Biochemist: The target is bacterial 2-amino-4-hydroxy-6-hydroxymethyldihydropteridine pyrophosphokinase.

Its sequence is: MSTVYIGIGSNLGSREENCERAIRLLIAHGITITKRSSMIETKPWGFTEQSDFINMAIEIETTLAPEELLRLLKKIETEAGRLPSSHWGPRAIDLDILLYDDLVINTPELEIPHPGIEQREFVLRPLSELAPNTMHPVLHKSIRELLDALEGIR

The starting minibinder is: MKKLEDLTKEEKKQLEDLLKQAKREGLTEEELEFVIEFFIENAEKFKPPPDWAVKSSNYKHRPDDKQYRATLHAIMKHYDKWKKRKKKKNQ

Folding the sequences together gives this model.
Amino acid sequence: MSTVYIGIGSNLGSREENCERAIRLLIAHGITITKRSSMIETKPWGFTEQSDFINMAIEIETTLAPEELLRLLKKIETEAGRLPSSHWGPRAIDLDILLYDDLVINTPELEIPHPGIEQREFVLRPLSELAPNTMHPVLHKSIRELLDALEGIR
Amino acid sequence: MKKLEDLTKEEKKQLEDLLKQAKREGLTEEELEFVIEFFIENAEKFKPPPDWAVKSSNYKHRPDDKQYRATLHAIMKHYDKWKKRKKKKNQ
């Protein structure tokens, strides 16, 4: 049994409903969700004429190995999308593994902890609602400390 | 009329990164041509990625940065109109 933190994001269609649907699909596939953050809204970079992102985080308990979990998340992204009209089509929801216990994995398919967490307020803020005292296994700082450092409070 | 050489160094880098993502997404040569033209015509409406996103894009094993994908999706909403204009010019 492993404790995992998943990031959920959407900037297309009914963003809040997309995040809720992703959660329901995770549950339908047997994932135990133990905590969920509030949803936050963030500005996109790139082309400015697009919708803001909604981002949240969840805490789950699972027996799936990291690569099995990644495969499930990719399957759910496809199921939640229901709009692929072309080979590159829009994605309604993004699911990311943020932390998987204290594992450090760096393979071509999978990087855990999610790279650059320490510089992404839209990850750290919802994650700090769930797990402020959880330690980043590479940086050796808590999620709260990483968020404080990003905001310049320390 | 704006041209590629009128772009700043930063804008050229943004376009290069956008095209790398577009190629990973499998856009056709015509779609890539559109992305280039759209970027040049609308460069002032593009916000550069933060430094952390640029550094993350240097690793070759993260094809699905949601921000790049969202940017492409927003651009591609304008593709059909551009394609119709291009077809009329070629007649």

Structural biologist: All the structures and binding outcomes we discuss are computed predictions, not measurements.

Biochemist: The first step swaps Q to K at position 67. In the binder's fourth helix, Q67 rests against target W45 and F53 and hydrogen-bonds to the W45 backbone. Is binding tightened or loosened?

Structural biologist: Greatly loosened, by prediction. No reliable pose emerges, so I can only infer that a positive charge suits this aromatic patch poorly. The starting design remains our template, the best so far, on which each swap is made.

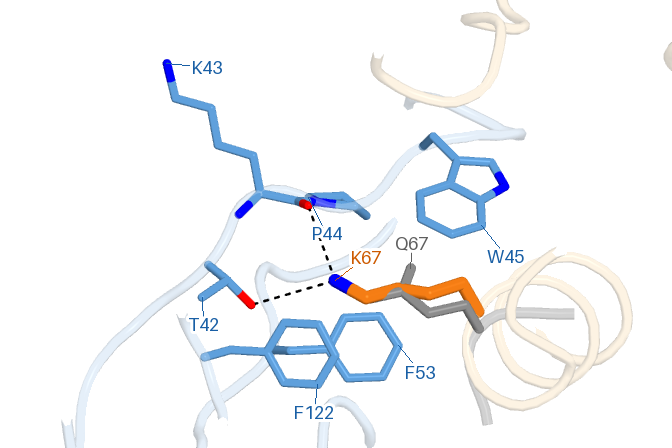
Q to K at position 67 near target W45 and F53, with the old side chain gray, the new one orange and target residues blue. Throughout, dashed lines are the polar contacts of just the one model drawn; only those that persist from model to model count as bonds in the text.

Biochemist: Binder F38, in the second helix, lies against target F47. Does F to Y at position 38 favour binding or disfavour it?

Structural biologist: The prediction disfavours it. The tyrosine's contacts are uncertain, but its hydroxyl may be costly to bury beside a nonpolar ring.

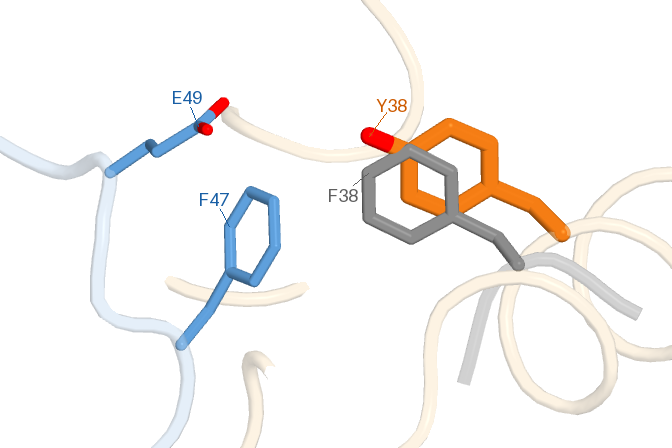
F to Y at position 38, with target F47 and E49.

Biochemist: Binder G26, in a loop, hydrogen-bonds through its backbone to target H87. Is binding lower or higher after G to A at position 26?

Structural biologist: Essentially the same, as modelled, so the template keeps glycine. The bond survives, presumably because it needs no side chain. Binder E25 gains contact with target W88, and binder T71 with target Q50, to no evident benefit.

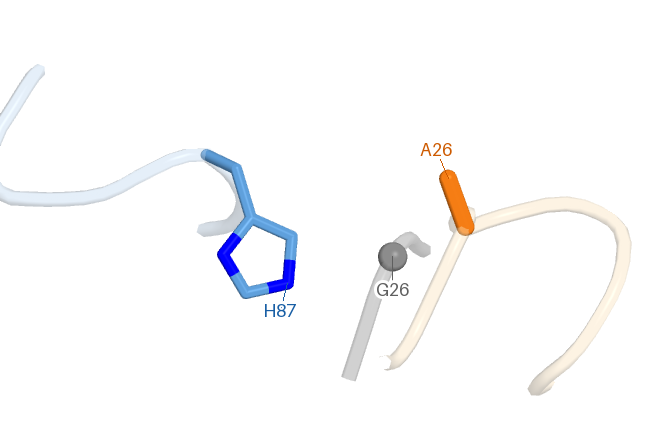
G to A at position 26, with target H87.

Biochemist: Binder D65, in the fourth helix, has no steady partner on the target. Can you tell me whether D to H at position 65 improves or worsens binding?

Structural biologist: Neither; it is predicted to be neutral and isn't kept. Histidine finds no lasting partner either, which probably explains the indifference.

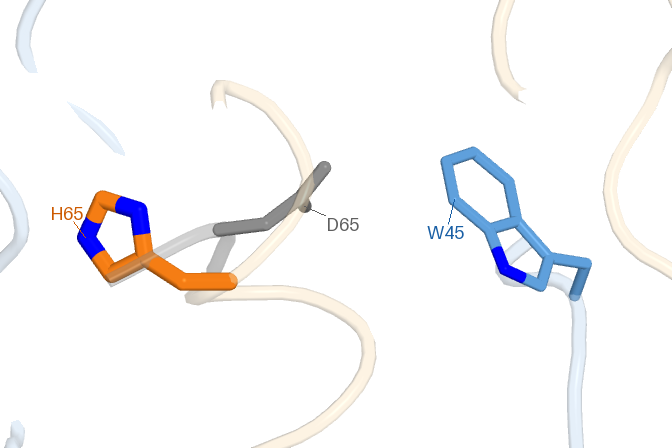
D to H at position 65, with target W45.

Biochemist: Along that helix, binder H73 touches target L12 and P90. Would dropping H to I at position 73 from the panel mean missing a better binder?

Structural biologist: No, drop it; predicted binding declines. Isoleucine keeps those partners and adds target W88, while binder K45 loses its salt bridge to target E49. The branched side chain may seat the helix differently, though the cause is unclear.

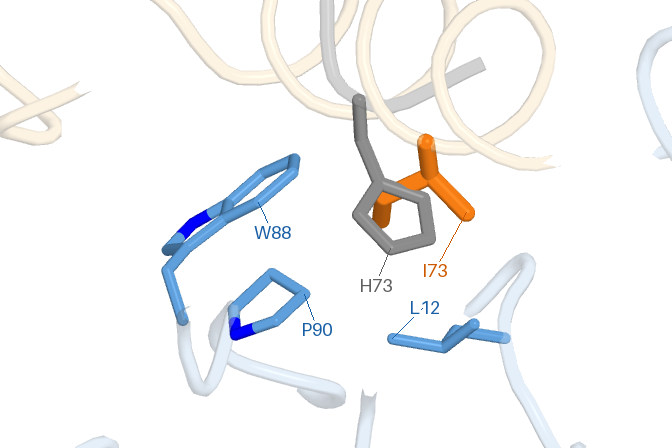
H to I at position 73, with target L12, W88 and P90.

Biochemist: Binder W52, in the third helix, lies across target Q119, R120 and F122. Summarise the consequence of W to K at position 52.

Structural biologist: Reduced binding, by prediction. Of those partners, lysine retains only Q119. A slender chain probably cannot cover what the broad ring does, and its charge may be unwelcome near target R120.

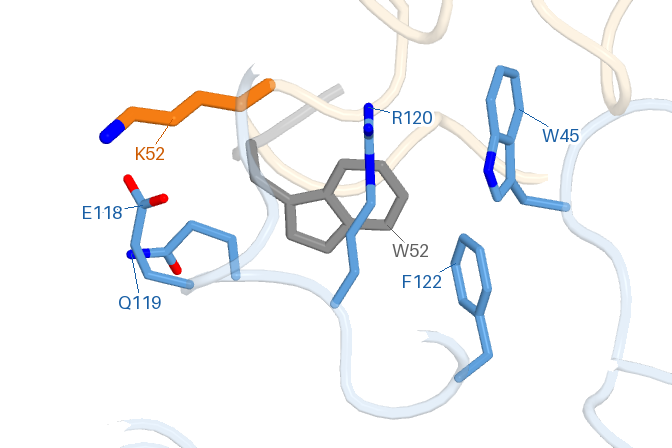
W to K at position 52, with target Q119, R120 and F122.

Biochemist: Binder Y68, in the fourth helix, leans on target W45. With Y to P at position 68, is binding tightened or loosened?

Structural biologist: Seemingly neither, in the model, so tyrosine stays. Proline only grazes W45, and binder G26 loses its bond to target H87. New hydrogen bonds may compensate, from binder H61 to the target's P108 backbone and from binder Q67 and T71 to target Q50.

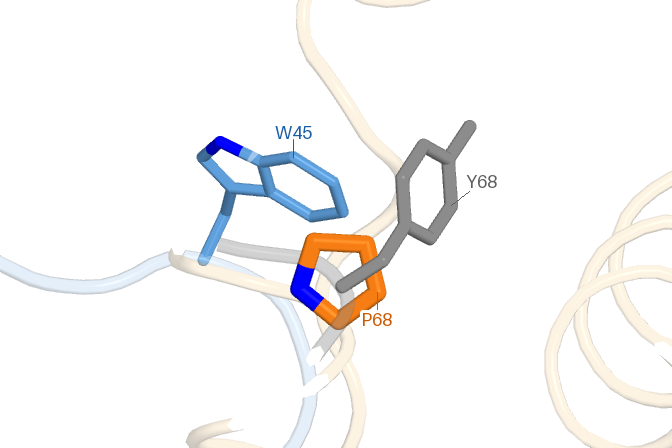
Y to P at position 68, with target W45.

Biochemist: The binder's loop residue F46 sits against target G46 and F47. Does F to L at position 46 favour binding or disfavour it?

Structural biologist: It disfavours predicted binding. Leucine holds target F47 but loses G46, and the pose shifts. Binder E25 gains a salt bridge to target R82, but binder K45 loses its backbone hydrogen bonds to target T48. The aromatic ring may help keep these loops aligned.

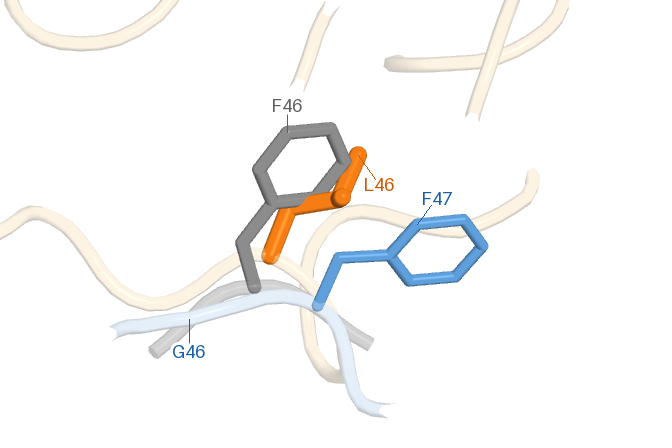
F to L at position 46, with target G46 and F47.

Biochemist: Binder T71, in the fourth helix, hydrogen-bonds to the target's W45 backbone and touches its G46. Is binding lower or higher after T to N at position 71?

Structural biologist: Much higher, as computed, and this becomes the template. Asparagine keeps those contacts and also bonds to the target's F47 backbone. Its longer amide, both donor and acceptor, probably matches that loop better than a hydroxyl. Elsewhere, binder H61 settles against target E109, L110 and E111, while binder Q67 gives up its bond to target W45.

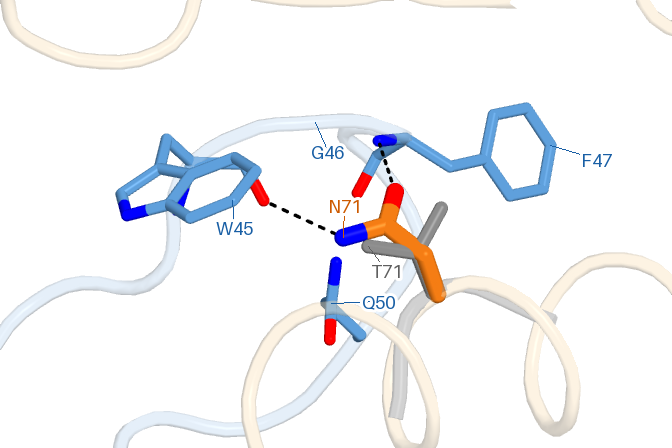
T to N at position 71, with target W45, G46 and F47.

Biochemist: In this template, binder Q67 still rests on target W45 and F53. Does Q to I at position 67 improve or worsen binding?

Structural biologist: It worsens it, the prediction says. Isoleucine keeps W45 but loses F53, and binder S56 loses a hydrogen bond to target R120. Taken with the lysine result, this suggests the site prefers glutamine's combination of reach and neutrality.

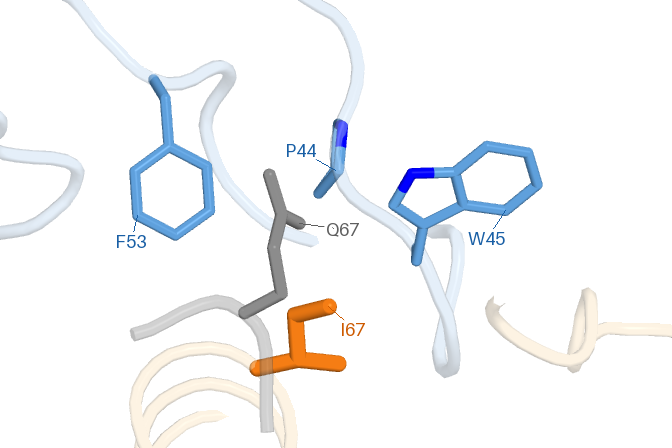
Q to I at position 67, with target P44, W45 and F53.

Biochemist: Binder Q14, in the first helix, just brushes target G46. If I left out Q to N at position 14, would I miss a better binder?

Structural biologist: No, computed binding falls sharply. The shorter amide makes no steady contact. Among other rearrangements, binder D64 leaves target W45 and binder H78 loses its bond to target E49. The faint original contact hardly explains so large an effect.

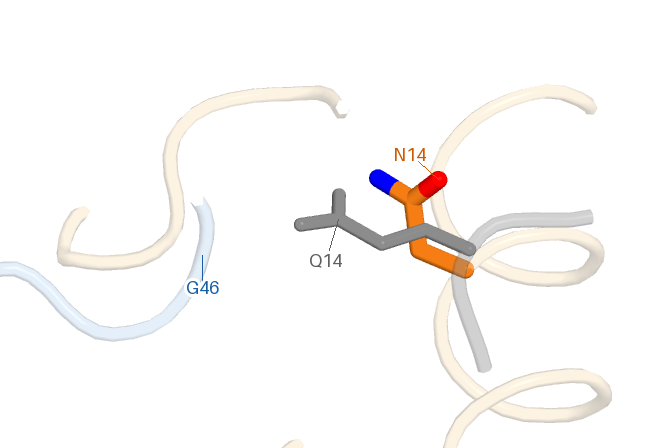
Q to N at position 14, with target G46.

Biochemist: Back to binder Y68, which leans on target W45. Sum up the effect of Y to F at position 68.

Structural biologist: Reduced binding is predicted. The ring still meets W45, but binder D64 no longer does, and binder H61 lets go of target T107 and E111. Proline also lacks the hydroxyl and is tolerated in the earlier template, so I suspect an indirect effect.

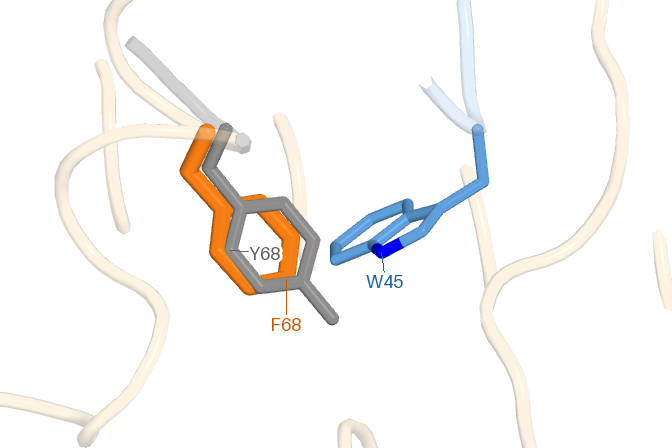
Y to F at position 68, with target W45.

Biochemist: Binder M76, in the fourth helix, touches target W88. With M to F at position 76, is binding tightened or loosened?

Structural biologist: Tightened, by the look of the prediction, so F76 joins N71 in the template. Phenylalanine also meets W88, and binder H78 gains contact with target F47. A rigid ring plausibly fits the tryptophan better than a flexible chain does.

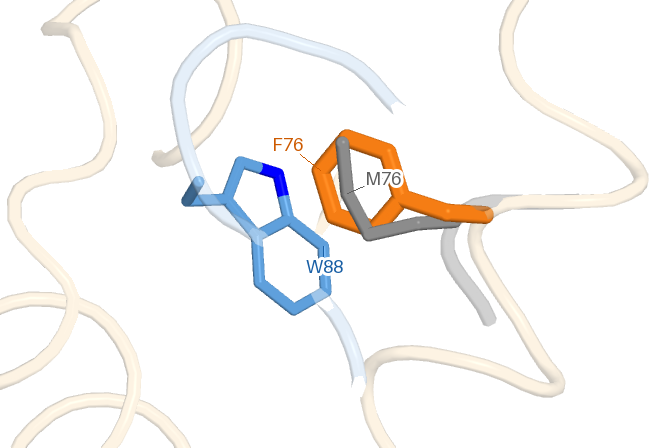
M to F at position 76, with target W88.

Biochemist: Binder E25, in the first helix, also lies against target W88. Does E to W at position 25 favour binding or disfavour it?

Structural biologist: It strongly disfavours it, as modelled. The new tryptophan scarcely meets W88, and binder H61 loses target T107 and L110. The ring may be too bulky to settle there, or the lost negative charge may matter.

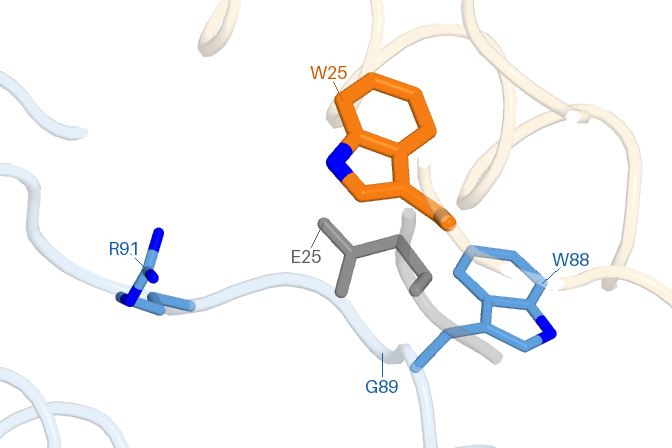
E to W at position 25, with target W88, G89 and R91.

Biochemist: The binder's loop residue L27 touches target W88 too. Is binding lower or higher after L to F at position 27?

Structural biologist: Neither; predicted binding is about the same, and leucine stays. Phenylalanine keeps the W88 contact while binder E25 loses it, so the larger side chain may simply trade one contact for another.

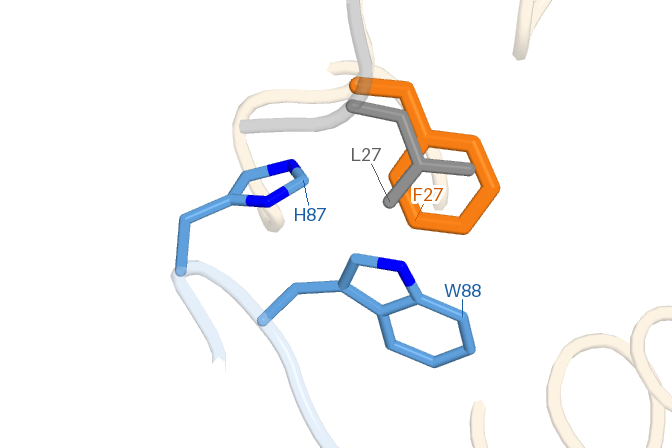
L to F at position 27, with target H87 and W88.

Biochemist: Binder N71 bonds to the target backbone at W45 and F47 and touches G46 between them. Does N to L at position 71 improve or worsen binding?

Structural biologist: It greatly worsens predicted binding, leaving no trustworthy pose to inspect. Leucine is similar in size but its side chain cannot hydrogen-bond, which supports the idea that polar recognition matters here.

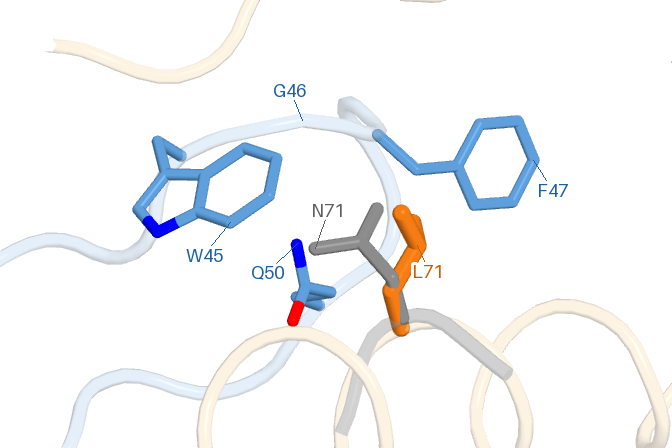
N to L at position 71, with target W45, G46 and F47.

Biochemist: Binder P49, in a loop, rests on target W45. Would skipping P to L at position 49 cost me a better binder?

Structural biologist: No, binding is expected to be far weaker. Leucine touches target W45 and G46, but binder S56 loses its bond to target R120, and binder H61 loses target T107 and L110. Proline's rigidity probably helps position the stretch that follows it.

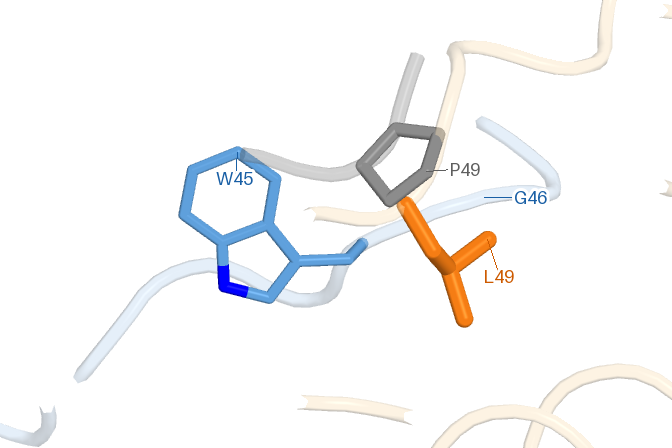
P to L at position 49, with target W45 and G46.

Biochemist: Which design comes out best overall?

Structural biologist: The one carrying T to N at position 71 and M to F at position 76. It is predicted to bind far better than the start, with a confidently modelled interface.

Its sequence is: MKKLEDLTKEEKKQLEDLLKQAKREGLTEEELEFVIEFFIENAEKFKPPPDWAVKSSNYKHRPDDKQYRANLHAIFKHYDKWKKRKKKKNQ

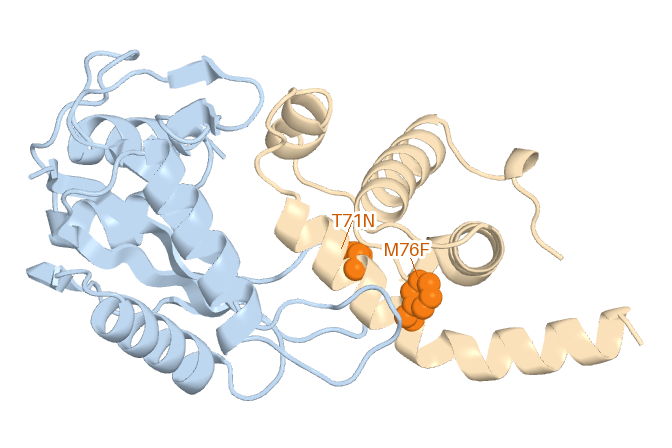
The final complex, with the target pale blue, the binder pale orange and the side chains that differ from the start as orange spheres.

Biochemist: So what does this target want from a binder?

Structural biologist: The predictions favour a binder that hydrogen-bonds to the target's backbone from W45 to T48 while covering the nearby aromatic rings. On the binder, that means asparagine's amide at 71, neutral glutamine at 67, phenylalanines at 38 and 46 against target F47, and rigid proline at 49 against target W45. They also favour phenylalanine at 76 on target W88, a broad tryptophan at 52 across target Q119, R120 and F122, and histidine over isoleucine at 73.

They argue against lysine at binder positions 52 or 67, aliphatic replacements for the amides at 67 and 71, and tryptophan at 25. Even trimming binder Q14 to asparagine or Y68 to phenylalanine carries a predicted cost, whereas the swaps tried at 26, 27 and 65 make little difference. An added nonpolar contact is no guarantee of stronger predicted binding, as positions 49 and 73 show, so weigh each gain against what the rest of the interface loses.